Mutating a Minibinder Against a Clostridium Transporter

The target was a transporter from an unclassified Clostridium, possibly a single domain of it.

Target sequence: MSYIPMIPVIPPVFMPRQRQLTPPGPPPDQISEAEMQSQLAKSSGIKSVNQKSIRPCLFRFVYIWPKRGKGFWSWLTYVGKKSVSGYRWYRRRWVYFGMDLKEIKSFICK

Starting binder sequence: LLEQLLMLRRILEPMRRFARRYFRRRGDDDDDDDDDDGDAGRFRRFRRYFYDDLREARRRYRRLRRRLQ

Modelled complex:
């Protein structure tokens, strides 16, 4: 009979969970037209999004309406004073991106 | 404290990789064209802002590392 020393295996329920820096899956459902118009109306008098307003959305799904171009889902991993970075949803893939905070018209985080 | 340091390190890696991939040239251009609103001007402004934020993030990382020593 062979004797095999065994290293105890930690059951899955006891394994420590680390924060995932990448998005956990595809983005949420589309933003409704009503929700979109409401959010854009709220932000119409604002020249630019600032760091403090978007920082709470870190590591959450955030829909960003840029000043130029189409809105997109994102997963932000860093919010600086002048830029944000993380992942954006593009053609069914999460792609790393960065953008100028001044280029954000409005956002909704989920 | 250690958890925060490791997280910031993991955040910094893709930021640096993005800058290398998208900005290609190092030490290129000392021209300050903030008044230029064309595509080239917007790109230079974003590049400058992104590097400023990357530098700030690295400074925070060094500060946290020092506190652990």
């Amino acid at each position: 009979m062979s004797y095999i020393p065994m290293i105890p295996v930690i059951p899955p329920v006891f394994m420590p969970r680390q924060r995932q820096l990448t998005p956990p899956g595809p983005p949420p459902d589309q933003i409704s037209e009503a929700e979109m118009q409401s959010q854009l109306a709220k932000s119409s008098g604002i020249k630019s999004v600032n760091q403090k307003s978007i920082r709470p959305c870190l590591f959450r799904f955030v829909y960003i309406w840029p000043k130029r171009g189409k809105g997109f889902w994102s997963w932000l991993t860093y919010v600086g004073k002048k830029s944000v970075s993380g992942y954006r949803w593009y053609r069914r893939r999460w792609v790393y991106f960065g953008m100028d905070l001044k280029e954000i018209k409005s956002f909704i985080c989920k | 404290l250690l958890e925060q340091l490791l997280m910031l390190r993991r955040i910094l890696e893709p930021m640096r990789r993005f800058a290398r991939r998208y900005f290609r040239r190092r030490g290129d251009d000392d021209d300050d064209d903030d008044d230029d609103d064309g595509d080239a001007g917007r790109f230079r402004r974003f590049r400058r802002y992104f590097y400023d934020d990357l530098r700030e993030a690295r400074r925070r990382y060094r500060r946290l590392r020092r506190r652990l020593q």

All structures and binding effects described here came from computation rather than measurement.

The first design changed Y to H at position 49, in the binder's second helix, and was flagged for a possible gain in affinity. Y49 had rested against target K82 and D100. H49 kept those contacts and added a hydrogen bond to D100, suggesting that the smaller ring placed a donor where the carboxylate could use it. This design became the reference, the best so far and the basis for further mutations.

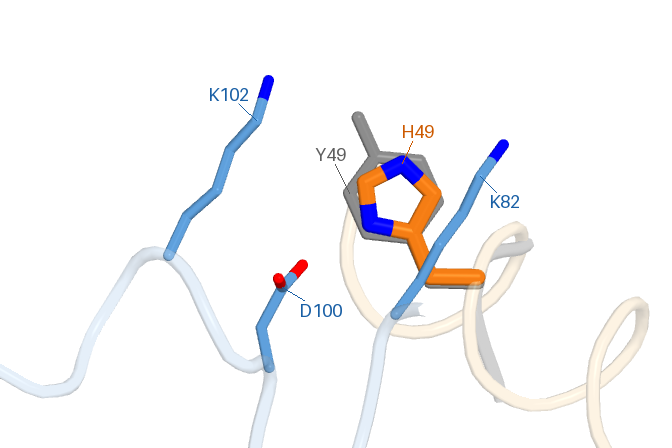
Y to H at position 49 beside target K82, D100 and K102, with the old side chain gray, the new one orange and target residues blue. The close-ups each come from a single predicted structure, whose polar contacts are dashed; the description keeps to bonds found in a majority of the models.

Changing R to Q at position 42 and F to I at position 46 gave a variant expected to bind far more weakly than the reference. In the second helix, R42 had lain against target R68 despite their like charges, and F46 had covered target G98, M99 and D100. The variant could not be placed reliably on the target. Losing a flat ring over a glycine may have been costly, but the two effects could not be separated. Both mutations were discarded.

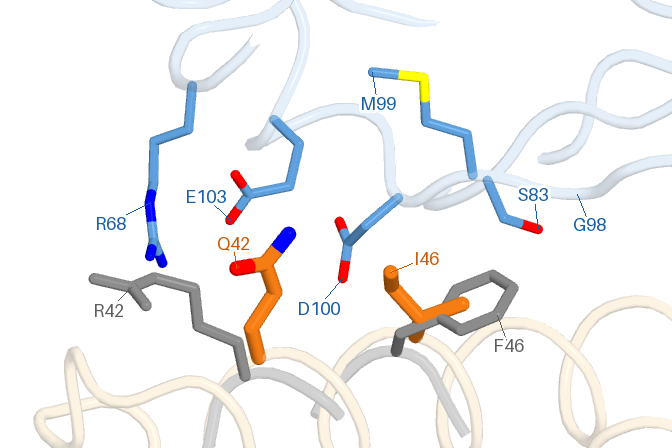
R to Q at position 42 and F to I at position 46, overlaid on the earlier pose near target R68, G98, M99 and D100.

The next design evaluated H to F at position 49, and the predicted result was a much looser binder. F49 still touched target K82 and D100 but could not hydrogen bond, and binder F18 lost contact with target G98. Tyrosine had also lacked the bond and had fared less badly, so a wholly nonpolar ring may have been especially unsuited to these charged neighbors. H49 stayed.

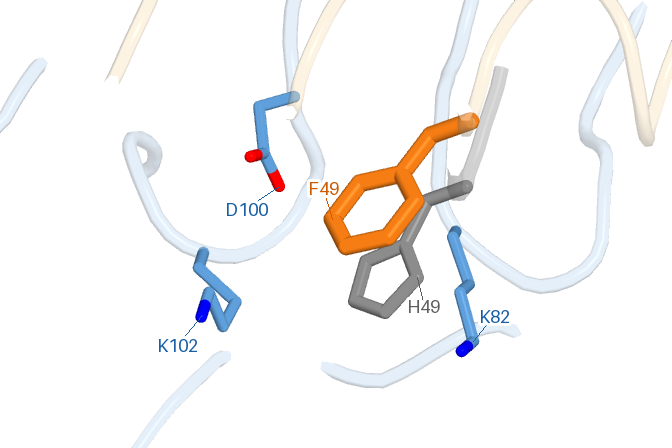
H to F at position 49 beside target K82, D100 and K102.

Against the reference, D to E at position 53 was computed to bind far worse. From the second helix, D53 had nestled against target G80 and K82, hydrogen bonding to the backbone of K81, K82 and S83 and to the S83 side chain. No dependable binding mode emerged with glutamate. The charge was unchanged, so the extra methylene probably pushed the carboxylate out of a closely fitted site. D53 was retained.

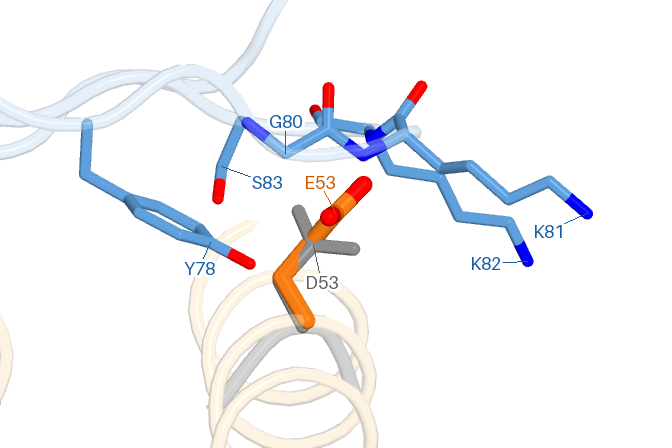
D to E at position 53, overlaid on the earlier pose near target G80, K81, K82 and S83.

H to K at position 49 was flagged for a possible large loss of affinity. The histidine's contacts with target K82 and D100 gave way to an uncertain pose. Lysine might have paired with D100, but its flexibility and the nearby positive charge of K82 perhaps outweighed that opportunity. The reference was unchanged.

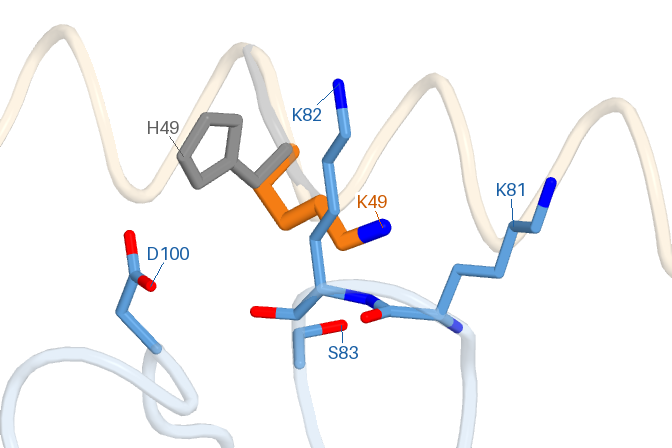
H to K at position 49, overlaid on the earlier pose near target K82 and D100.

A variant with R to E at position 10, in the first helix, was expected to bind on par with the reference. Both side chains leaned on target L21. That contact presumably relied on their aliphatic stems, leaving the terminal charge unimportant. The mutation was not adopted.

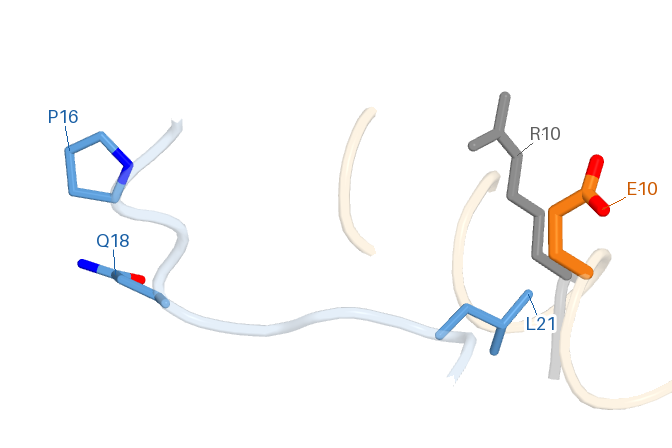
R to E at position 10 near target P16, Q18 and L21.

With F to I at position 50, in the second helix, the modelled binder was much looser. F50 had only grazed target S83 and S85, whereas I50 settled against S83 and binder R45 gained a salt bridge to target D100. These contacts did not explain the loss, and F50 was kept.

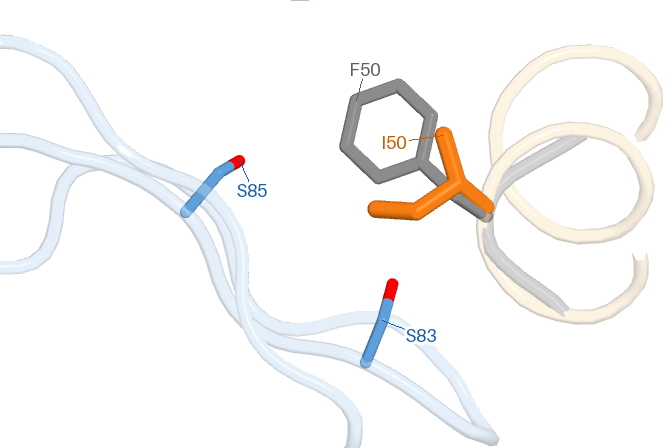
F to I at position 50 beside target S83 and S85.

Relative to the reference, F to W at position 18 with Y to R at position 22 was predicted to bind better. In the first helix, F18 had lain across target Y96, F97 and G98. W18 covered the same stretch of strand and added a hydrogen bond to the Y96 backbone, which an indole NH can donate and a phenyl ring cannot. Binder F50 also closed onto target S85. Neither residue at position 22 made lasting contact, so tryptophan was the likelier contributor, although it was never tested alone. Both mutations entered the new reference.

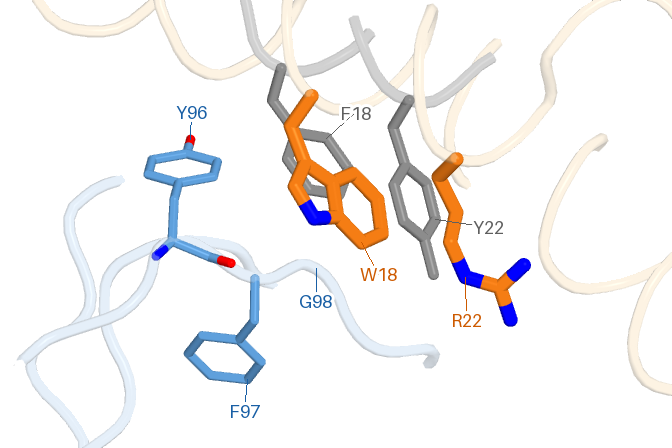
F to W at position 18 and Y to R at position 22, with target Y96, F97 and G98.

E to D at position 56 was marked as probably neutral for affinity. This second-helix glutamate had no consistent target partner, and the aspartate merely brushed target K81, apparently too lightly to matter. E56 remained.

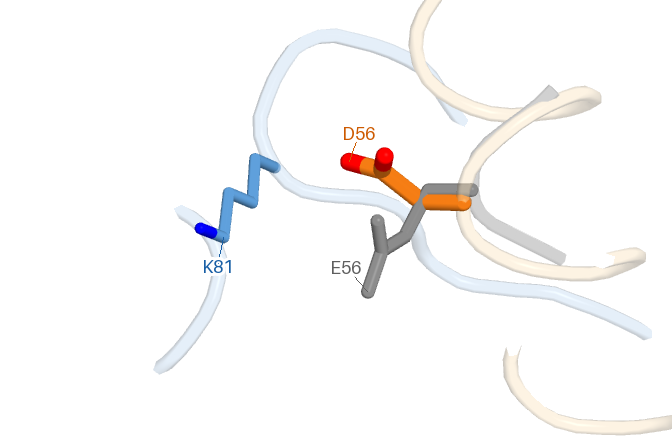
E to D at position 56 near target K81.

The variant carrying D to E at position 32 was expected to bind about as well as the reference. This position lay in the loop between the binder's helices, where neither acid engaged the target. The mutation was set aside.

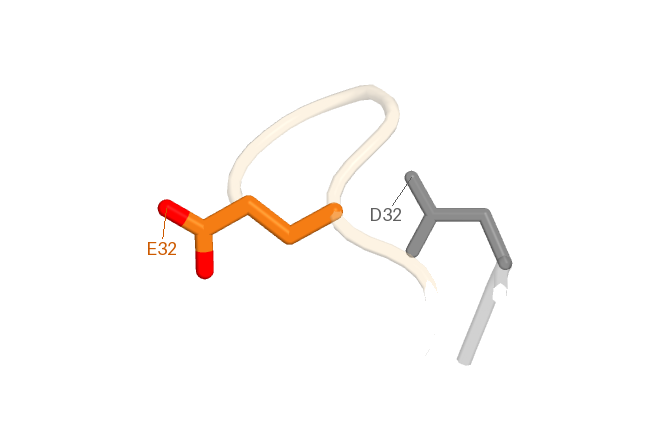
D to E at position 32, with the old binder overlaid on the new pose and no target residue close enough to draw.

Another design paired M to I at position 15 with F to K at position 46, and the computed binding was far looser. In the first helix, I15 still met target Y78, as methionine had. K46, however, left the G98 to D100 stretch for a salt bridge with target E103. Binder F50 shifted from target S85 to S83 and G98, and binder D53 gained a backbone hydrogen bond with Y78. Binder W18 lost its bond to the Y96 backbone, and binder R42 parted from R68. The new polar contacts apparently failed to offset this rearrangement, which could not be assigned to either mutation alone. Neither was kept.

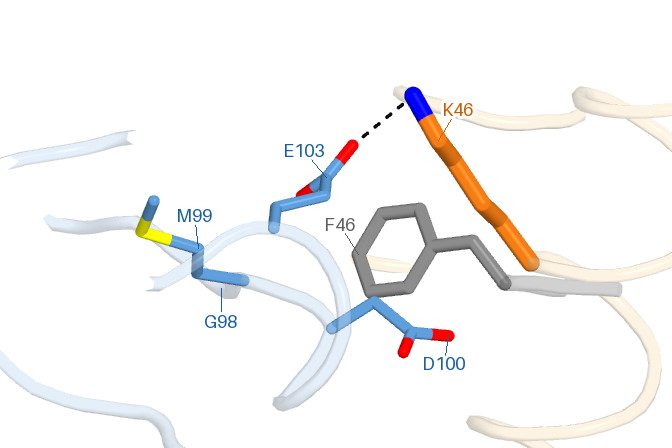
F to K at position 46 with target G98, M99, D100 and E103.

Compared with the reference, F to L at position 46 with H to Y at position 49 was predicted to bind much worse. The original residues had together covered target K82 and G98 to D100, and the variant had no trustworthy pose. Restoring tyrosine presumably forfeited the hydrogen bond to D100. Since the starting binder had docked with Y49, losing the ring at position 46 probably contributed too. Both mutations were dropped.

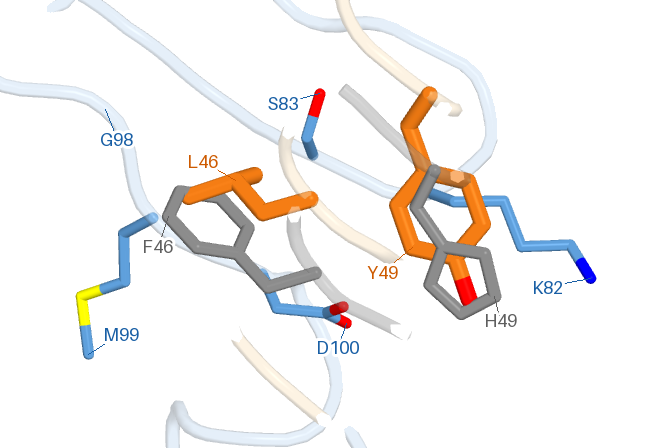
F to L at position 46 and H to Y at position 49, overlaid on the earlier pose near target K82, G98, M99 and D100.

E to K at position 3 with R to V at position 42 was flagged as unlikely to alter affinity. Position 3, in the first helix, stayed clear of the target. V42 only skimmed target R68 and E103, removing both the arginine's packing and its like-charge encounter, while binder D39 formed a salt bridge with R68. These effects may have cancelled. Neither mutation was adopted, but the dispensability of R42 pointed toward isoleucine at position 46 as the trouble in the second design.

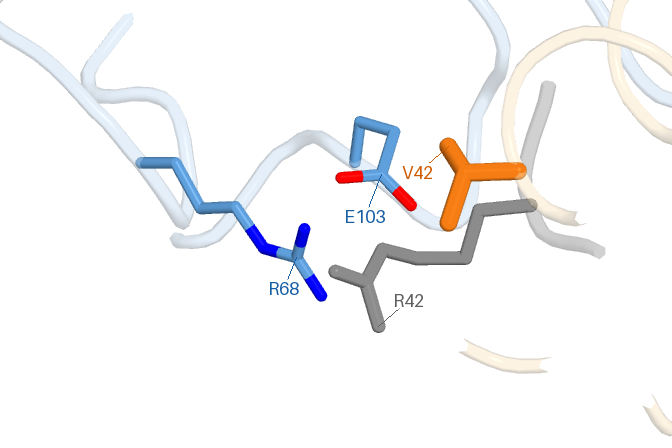
R to V at position 42 beside target R68 and E103.

The variant with M to E at position 15 was expected to show much weaker binding. M15 had pressed against target Y78, and with glutamate no convincing complex was found. Burying a carboxylate against an aromatic surface probably cost too much in lost hydration. M15 stayed.

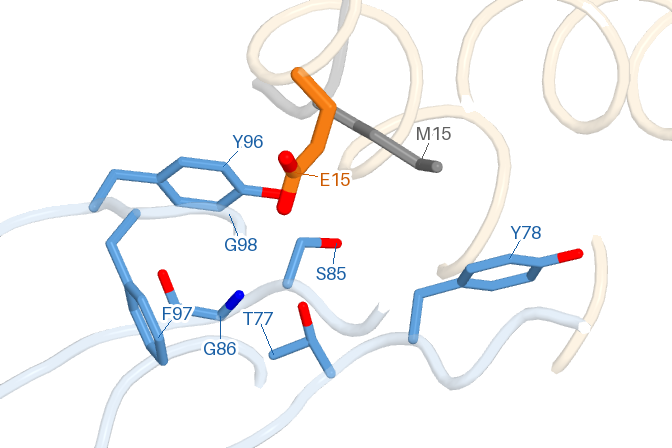
M to E at position 15, overlaid on the earlier pose near target Y78, S85 and Y96.

When D to E at position 31 was evaluated, the modelled binder was about as tight as the reference. Like its neighbor in the loop, this residue had no stable target contact before or after. The reference stood.

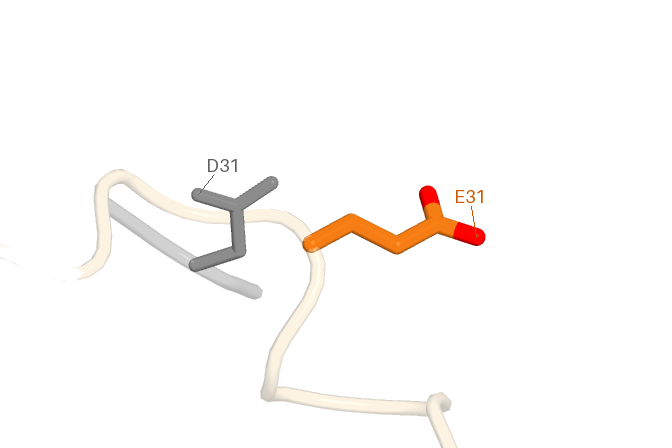
D to E at position 31, with no target residue close enough to draw.

Set against the reference, F to W at position 46 with F to A at position 50 was computed to bind far worse. F46 had covered target G98 to D100 and F50 had rested on S85, but the variant's placement was unresolved. Tryptophan may have crowded the strand, alanine may have left a gap, or both. The phenylalanines were retained.

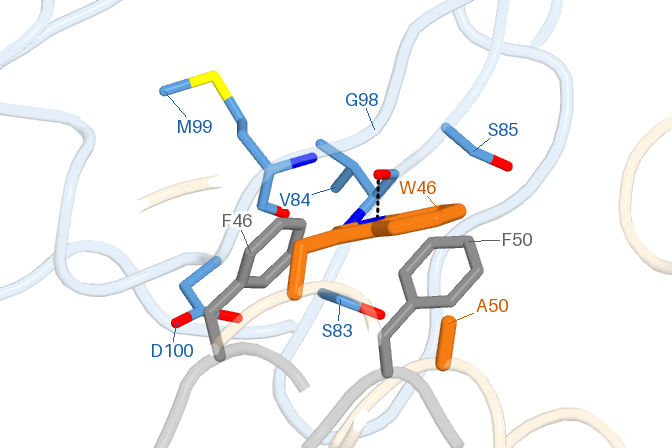
F to W at position 46 and F to A at position 50, overlaid on the earlier pose near target S85, G98, M99 and D100.

P to H at position 14, in the first helix, was marked as probably making no difference to affinity. Proline had touched target Y96. Histidine kept that contact and reached target L21, but binder I11 lost its own contact with L21, perhaps an even exchange. The mutation was not carried forward.

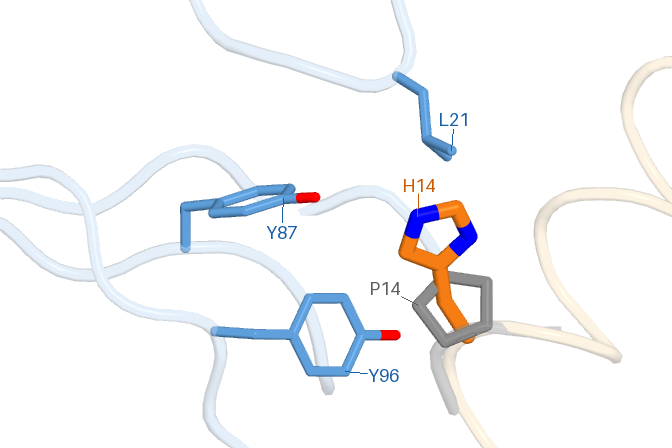
P to H at position 14 near target L21, Y87 and Y96.

The best design overall was therefore the eighth, carrying F to W at position 18, Y to R at position 22 and Y to H at position 49. It was predicted to bind far better than the starting binder, with a confidently modelled interface.

Final binder sequence: LLEQLLMLRRILEPMRRWARRRFRRRGDDDDDDDDDDGDAGRFRRFRRHFYDDLREARRRYRRLRRRLQ

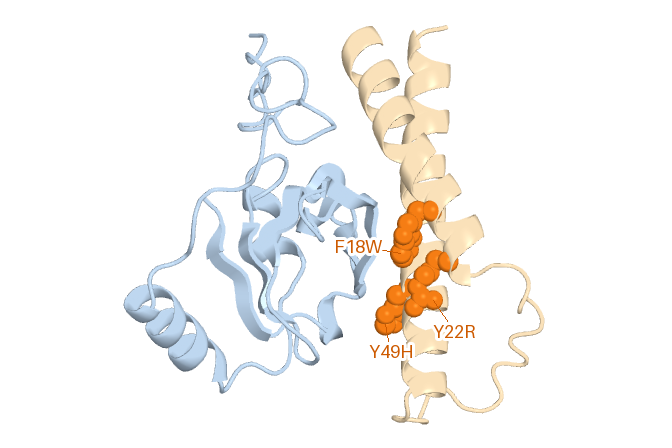
The whole final complex, with the target pale blue, the binder pale orange and side chains differing from the start as orange spheres.

For this target, the predictions favored a binder that laid nonpolar side chains across the exposed strands and added precisely placed hydrogen bonds. In the first helix, that meant methionine at position 15 on target Y78, supported by binder I11, and an aromatic ring at position 18 along target Y96 to G98, seemingly best as tryptophan. In the second, it meant phenylalanine at positions 46 and 50, histidine at position 49 facing target D100, and the short aspartate at position 53 bonded to the target backbone from K81 to S83.

The predictions argued against an acid at position 15, phenylalanine or lysine at 49, isoleucine at 50 and a longer acid at 53. Every design that replaced F46 also fared badly, though always with a second mutation present. Binder positions 3, 10, 14, 31, 32, 42 and 56 tolerated the substitutions in the neutral designs, and new salt bridges brought no predicted improvement in any design where they appeared.